An antibody Fv modeled against the ribosomal RNA accumulation protein YceD

A cysteine on a strand of YceD, the large ribosomal RNA subunit accumulation protein from Chromatiales, marks this site, amid hydrophobic residues on neighboring helices and loops.

Target sequence: MLEPKAFAARGLRVCVETPLREWARLAAVDEAGDVSAQRVRVDVRFQPDANGAPLLEGEIGFRLGCLCQRCLEPLALDLVARPKLFFGAGNELGPSAAAAGFEHCEPEPGVTLRQLLEDEALLSIPVFPVHERSEDCGTLADELAALEPADGGQKSSSPFAVLAELKRKN

Starting Fv: VH: EVQLVESGGGLVQPGGSLRLSCAASGFDIYVSWMHWVRQAPGKGLEWVASIYLIKNIKYYADSVKGRFTISADTSKNTAYLQMNSLRAEDTAVYYCARSRLLMGLYFQYWGQGTLVTVSS VL: DIQMTQSPSSLSASVGDRVTITCRASQSIYNQLAWYQQKPGKAPKLLIYSASSLQSGVPSRFSGSRSGTDFTLTISSLQPEDFATYYCQQYLGFPLTFGQGTKVEIK

A model of the two together, with the target as the first chain:
């Protein structure tokens, strides 16, 4: 049971590492990967703000197997979600906390901490994951690089990147 | 077993509205791309719309943009296509399809289709 | 938008024939192409993804290949159940687009 006020009053810290397979929705994203060896690392803390309103922040680290959307070769995608959640009344989220990246959270009744953290982890997954650097892609990346103009001033480096830019405007 | 079951097709007059449903089982639509693809009688396949529920990202074919809305209800594991201002050229069998979230936007699983006829 | 041009639009073949269907993309789509089989009154069925990868449960007589923007679906020895319409589909980007289809008929 998620009880943000009580947890913040205690300064509850959750620092655990569990198998990916125990995170049902997160594991479902990695349908082709090896979920038996993958771990989810959680280090999050509840603390009160200056007015006693509950805050949650920390990190959720995990790895998913997927296909790079640039080269369609296997990619081990390393992700870190960094939740910053404010559980007070929505009008009590101050400008300083908002500038620090805290967002108001109003969890449904009966939501567990596991479910909350899993939703934050899911939000960290990129829509179109790619290898961090284009040279880490296989032969498809070489084909993408060959399509790039020699001009150093152009923003677009590939047909896929151009299409992704257009999709983001929608 | 993965299964997609469309419903809600029928006969409707031009300018009318219809809502299609796609009930999914064997997977969680929240962690999937869900799509609608249509096929006019005797014609080829045409992609209509896609949704990525985690970030509520939606895409539409130009032929339906502004008239159709893709949506979903995760509690029912069901995707929807709300079709407004229907035209004769919207007459087709409408298929629901699924892609894995991170594995490319090809349609691994298809429903059986539901027929929409727009006729005056 | 990326157009997919399929050829031929139809063909007649006998059981045991080698059948080749081609699909050309209007721009580079790399290997982001799928092939589908559709029988009358049925939903399409995925055969090939990533240009050349065989979907689980699809017979090994089906194969796919790529040369630049040209993609080929090959059926090495046509069987009675292979008489159907075949579609290619690009998934490099939206809008997702299909070829016009190739109907394979009994000679």
């Amino acid at each position: 049971m998620l009880e943000p006020k009580a947890f913040a009053a205690r300064g509850l810290r959750v620092c655990v590492e569990t198998p990916l397979r125990e995170w049902a929705r997160l594991a479902a994203v990695d349908e082709a990967g090896d979920v038996s060896a993958q771990r989810v690392r959680v280090d999050v803390r509840f603390q009160p703000d200056a007015n006693g309103a509950p805050l949650l922040e920390g990190e959720i680290g995990f790895r998913l197997g997927c296909l790079c959307q640039r080269c369609l070769e296997p990619l081990a995608l390393d992700l870190v979600a960094r939740p910053k959640l404010f559980f007070g009344a929505g009008n009590e989220l101050g400008p300083s906390a908002a500038a620090a990246g805290f967002e108001h959270c109003e969890p449904e009744p009966g939501v567990t901490l596991r479910q909350l953290l899993e939703d934050e982890a899911l939000l960290s997954i990129p829509v179109f994951p790619v290898h961090e650097r284009s040279e880490d892609c296989g032969t498809l990346a070489d084909e993408l690089a060959a399509l790039e103009p020699a001009d150093g001033g152009q923003k677009s480096s590939s047909p896929f990147a151009v299409l992704a830019e257009l999709k983001r405007k929608n | 077993e993965v299964q997609l079951v469309e419903s809600g097709g029928g006969l409707v007059q031009p300018g009318g509205s219809l809502r299609l449903s796609c009930a999914a089982s064997g997977f969680d639509i929240y962690v999937s791309w869900m799509h609608w693809v249509r096929q006019a009688p005797g014609k080829g396949l045409e992609w209509v719309a896609s949704i990525y529920l985690i970030k509520n990202i939606k895409y539409y074919a130009d032929s339906v943009k502004g008239r159709f809305t893709i949506s979903a209800d995760t509690s029912k594991n069901t995707a929807y296509l709300q079709m407004n201002s229907l035209r004769a050229e919207d007459t087709a069998v409408y298929y629901c399809a699924r892609s894995r979230l991170l594995m490319g936007l090809y349609f691994q699983y298809w429903g059986q289709g539901t027929l929409v006829t727009v006729s005056s | 938008d990326i157009q997919m041009t399929q050829s031929p639009s139809s063909l007649s073949a006998s059981v045991g024939d080698r059948v080749t269907i081609t699909c050309r993309a209007s721009q580079s789509i790399y290997n982001q192409l799928a092939w589908y089989q559709q029988k009358p009154g049925k939903a399409p069925k995925l055969l090939i993804y990533s240009a050349s990868s065989l979907q689980s449960g699809v017979p090994s007589r089906f194969s796919g290949s790529r040369s630049g923007t040209d993609f080929t679906l090959t059926i090495s020895s046509l069987q009675p159940e292979d008489f159907a319409t075949y579609y290619c589909q690009q998934y490099l980007g939206f809008p997702l687009t299909f070829g016009q289809g190739t109907k394979v008929e009994i000679k």

No experiment underlies what follows: structures and binding outcomes alike are computed. Numbering is sequential along each chain rather than by an antibody scheme. Binder residues are marked heavy-chain or light-chain, and unmarked residues belong to the target.

At the start, heavy-chain CDR-H3 lies against that cysteine, C66, and against V29, while CDR-H2 covers L122, L123 and V127. The light chain meets L72 and the helix bearing L140. Each mutant is compared with the working design, the best so far.

When heavy-chain L to E at position 101 and G to Y at position 104 are modeled, the complex is strongly destabilized. The CDR-H3 leucine rested on V29, and the glycine only grazed Q69. The mutant has no reliable placement, so either charge beside a nonpolar residue or bulk replacing glycine could be responsible.

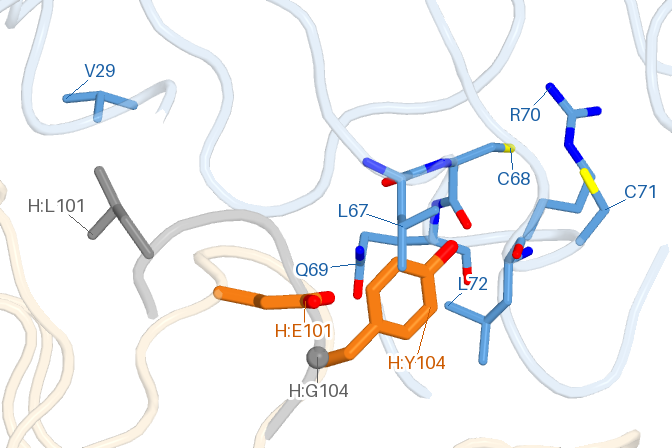
Overlay of heavy-chain L101E and G104Y near V29 and Q69, with old side chains gray, new ones orange and target residues blue. Here and below, any dashes link polar atoms that lie close in one sampled model; the description keeps to bonds found in a majority of the models.

With heavy-chain L to F at position 102 and G to P at position 104, predicted binding gets worse. The leucine sat among V29, C66, I125 and P129, its backbone hydrogen-bonded to Q69. A ring might crowd this spot and proline might distort the loop, but the new arrangement is too uncertain to tell.

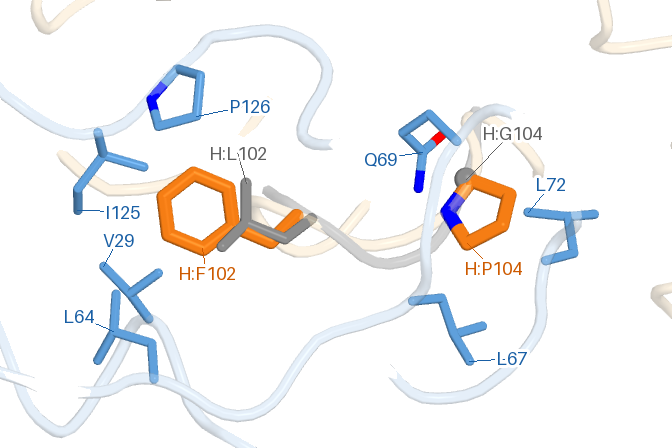
Overlay of heavy-chain L102F and G104P near V29, Q69 and I125.

Modeled binding after heavy-chain G to V at position 104 and light-chain Y to W at position 30 deteriorates sharply. The CDR-L1 tyrosine lay along L140, L144 and L147, and no dependable model shows where tryptophan goes. Every replacement of the glycine has fared badly, suggesting that the loop needs its flexibility, though each came with another swap.

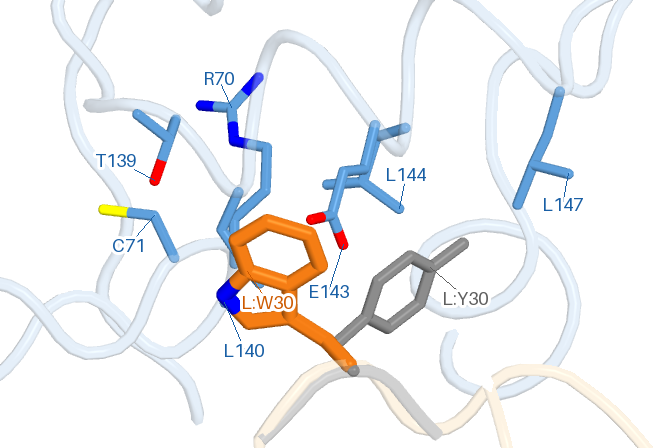
Overlay of light-chain Y30W near L140, L144 and L147.

If the binder takes on heavy-chain D to Y at position 28 and L to R at position 101, its engagement will likely be severely impaired. The first swap removes the CDR-H1 salt bridge to R25, and the second again puts a charge where leucine met V29. Either could explain why the mutant cannot be placed with confidence.

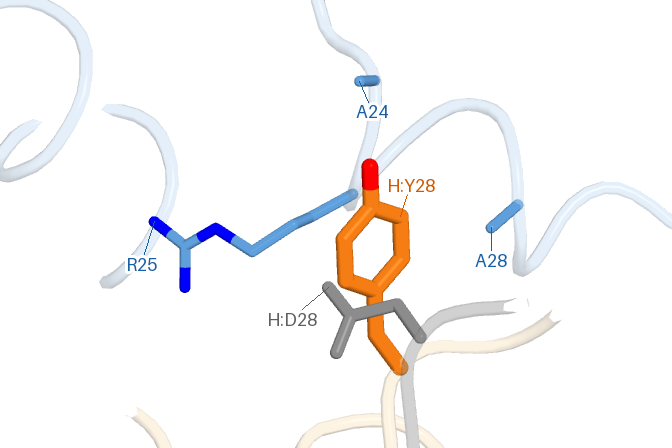
Heavy-chain D28Y with A24, R25 and A28.

Modeling heavy-chain K to M at position 55 with L to W at position 102 greatly destabilizes the complex. The CDR-H2 lysine lay over L123 and V127 and hydrogen-bonded to the I125 backbone, which a methionine side chain cannot do in the same way. Tryptophan may also be too large for the leucine's niche. No trustworthy structure separates these possibilities.

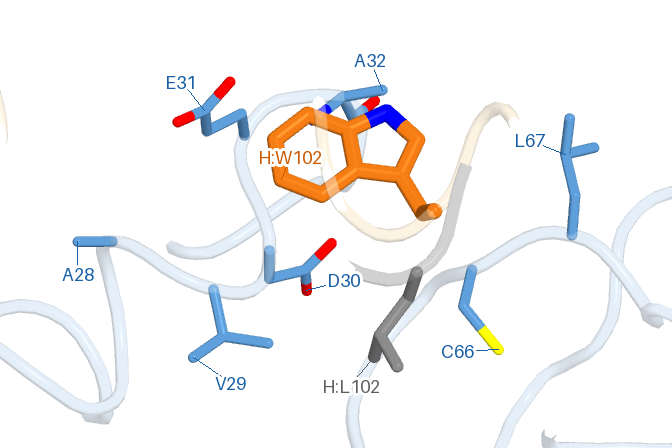
Overlay of heavy-chain L102W near V29, C66 and L67.

As for heavy-chain Y to T at position 52 with light-chain S to I at position 50, predicted binding gets much worse. The CDR-H2 tyrosine leaned on V127, while the CDR-L2 serine hardly reached L72. The new contacts are unresolved, and the old ones do not explain so large a loss.

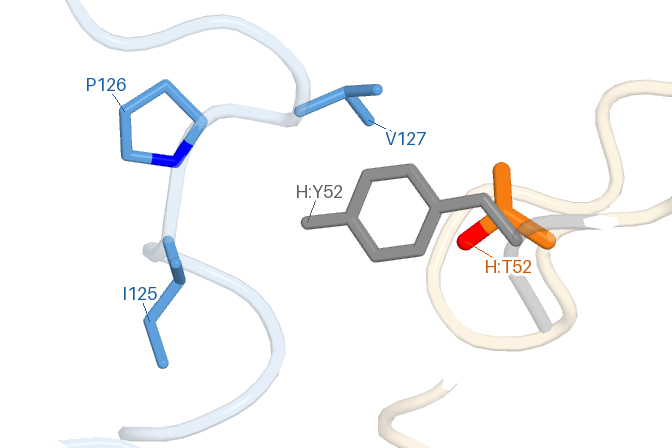
Heavy-chain Y52T with I125, P126 and V127.

After heavy-chain Y to V at position 52 and I to F at position 54, computed binding remains comparable. Valine keeps the contact with V127, and phenylalanine holds L122 while trading L123 for V127 as the binder shifts. This hydrophobic patch seems to accept more than one combination of shapes. The starting Fv remains the working design.

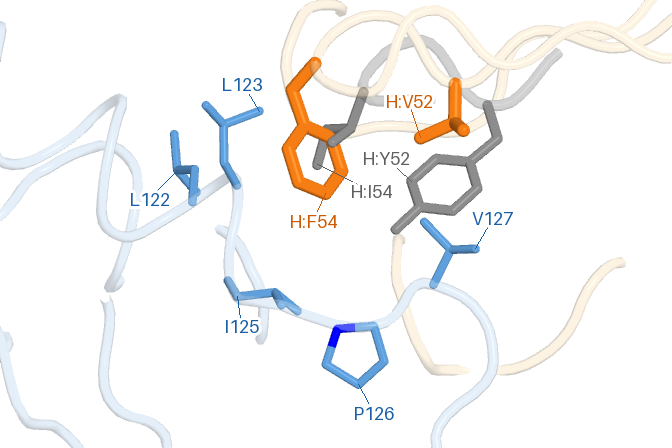
Heavy-chain Y52V and I54F with L122, L123 and V127.

If the binder takes on heavy-chain Y to H at position 52 alone, engagement is expected to be enhanced. The smaller ring touches V127 just as tyrosine did, and light-chain N31 loses contact with L72. The gain belongs to this swap, although the contacts do not account for it. This mutant becomes the working design.

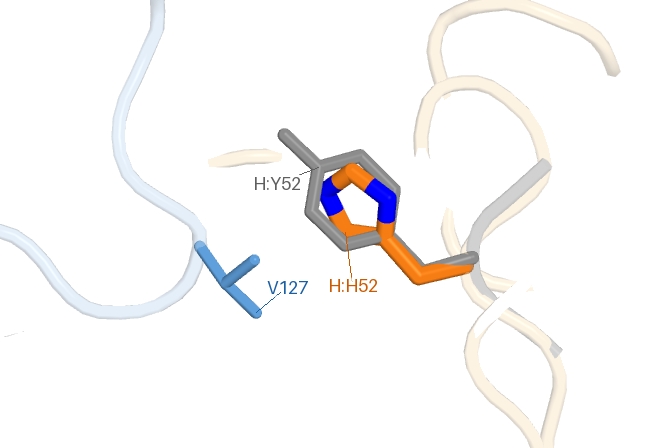
Overlay of heavy-chain Y52H beside V127.

When heavy-chain H to I at position 52 and M to R at position 103 are modeled, the complex is heavily destabilized. The histidine met V127, the CDR-H3 methionine lay against C66 and L67, and the mutant finds no convincing position. Since valine was tolerated at heavy-chain position 52 in another pairing, a charge on the nonpolar strand is the likelier cause, though unproven.

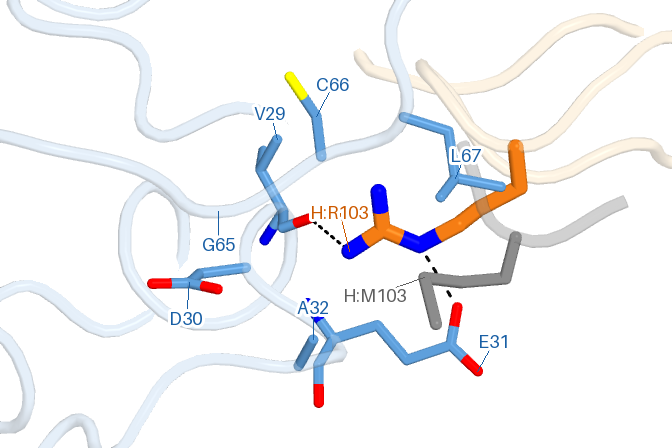
Heavy-chain M103R with E31, C66 and L67.

When it comes to heavy-chain R to K at position 100 with light-chain L to R at position 92, predicted binding gets better. The CDR-H3 lysine preserves the salt bridge to E31 and now lies against D30. The CDR-L3 arginine reaches L147, plausibly through its long aliphatic stem, where leucine had no lasting contact. As the binder shifts, heavy-chain V31 meets A28, light-chain Y30 meets C71, and light-chain R66 pairs with E143. Neither swap can be credited alone, and both enter the working design.

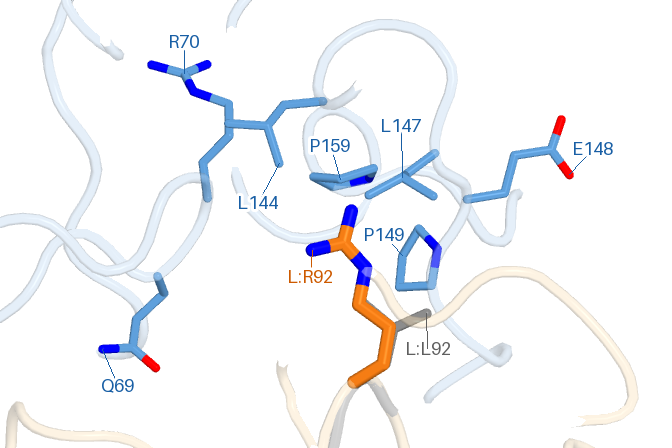
Overlay of light-chain L92R near L144, L147 and P159.

Modeled binding after heavy-chain L to I at position 102 and light-chain S to G at position 50 deteriorates. Isoleucine exchanges I125 for L64 and keeps the working design's backbone hydrogen bond with L67, but loses the one to Q69. Glycine, like serine, scarcely touches L72. The binder moves, bringing heavy-chain M103 to A32 but giving up the recent A28 and C71 contacts, which may contribute to the decline.

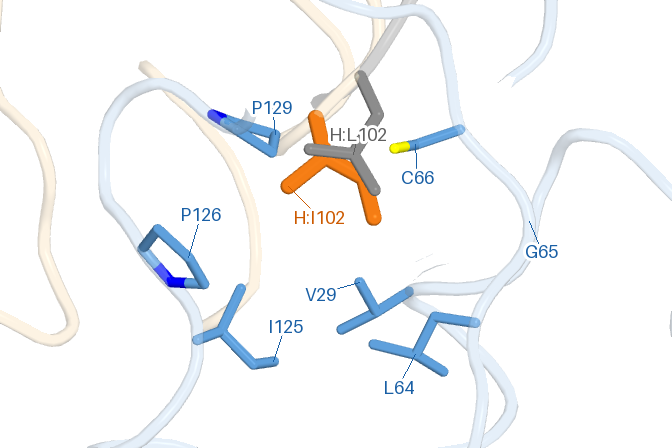
Heavy-chain L102I with V29, L64, C66 and I125.

Should the binder take on heavy-chain L to F at position 102 alone, engagement will likely be badly impaired. Phenylalanine touches the same hydrophobic residues as leucine, but the backbone bond with L67 disappears. The shift also takes light-chain Y30 off C71 and breaks the bond from light-chain Q32 to the Q69 backbone. The ring appears too bulky to let the loop seat properly, consistent with the earlier aromatic swaps here.

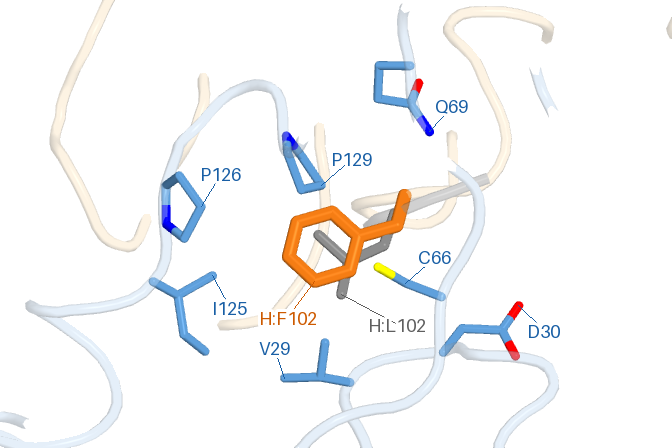
Heavy-chain L102F with V29, C66, Q69 and P129.

With light-chain Q to H at position 32 and Y to F at position 91 modeled, the complex is stabilized. The CDR-L1 histidine retains the Q69 backbone bond and the L72 contact, and adds F160. The CDR-L3 phenylalanine settles on L72, where tyrosine had no consistent partner. This extra nonpolar contact may outweigh what the accompanying shift costs: heavy-chain V31 leaves A28, and heavy-chain L102 loses its bond to Q69. The pair, untested separately, joins the working design.

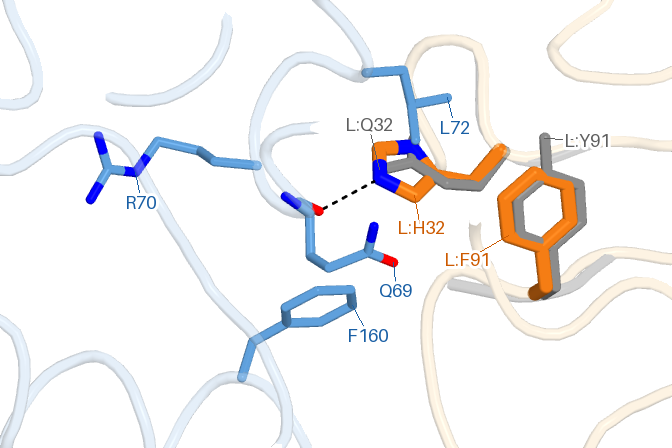
Light-chain Q32H and Y91F with Q69, L72 and F160.

On this background, heavy-chain L to I at position 102 leaves predicted binding about where it was. Isoleucine again trades I125 for L64 and keeps the L67 bond, while heavy-chain L101 picks up I125 and light-chain S50 meets L72. The earlier decline may therefore reflect the accompanying glycine, or the Q69 bond that was still there to lose. Leucine stays.

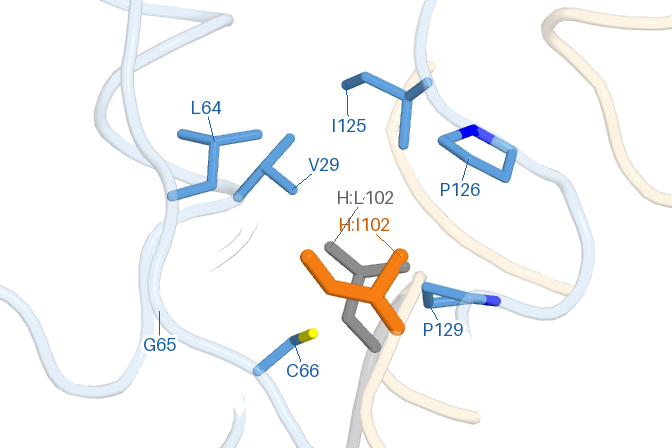
Heavy-chain L102I with L64, C66, I125 and P129.

The best design overall carries heavy-chain H52 and K100 with light-chain H32, F91 and R92. Its interface is modeled with confidence, and its predicted binding is far better than at the start.

Final Fv: VH: EVQLVESGGGLVQPGGSLRLSCAASGFDIYVSWMHWVRQAPGKGLEWVASIHLIKNIKYYADSVKGRFTISADTSKNTAYLQMNSLRAEDTAVYYCARSKLLMGLYFQYWGQGTLVTVSS VL: DIQMTQSPSSLSASVGDRVTITCRASQSIYNHLAWYQQKPGKAPKLLIYSASSLQSGVPSRFSGSRSGTDFTLTISSLQPEDFATYYCQQFRGFPLTFGQGTKVEIK

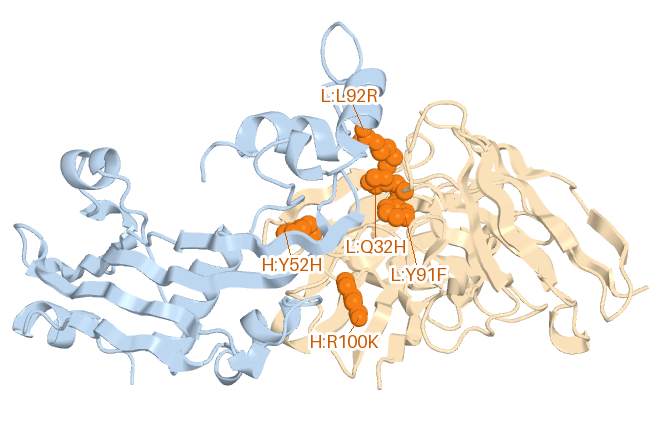
The final complex, with target pale blue, binder pale orange and changed side chains as orange spheres.

The predictions favor an aliphatic CDR-H3 tip on this target. Heavy-chain L102, or isoleucine in its place, fits among V29, C66 and P129 with its backbone bonded to L67, flanked by heavy-chain L101 and M103. The patch around L122, L123 and V127 suits heavy-chain H52 and a hydrophobic residue at heavy-chain position 54, while heavy-chain K55 bonds to the target backbone. Salt bridges join heavy-chain D28 to R25, heavy-chain K100 to E31, and light-chain R66 to E143. Light-chain H32, F91 and R92 together cover L72 and F160, and light-chain Y30 lies against C71 and L140.

The clearest thing to avoid is an aromatic ring at heavy-chain position 102. On weaker evidence from paired swaps, the predictions also disfavor charge at heavy-chain positions 101 and 103, replacement of heavy-chain G104, and loss of the polar contacts made by heavy-chain D28 and K55.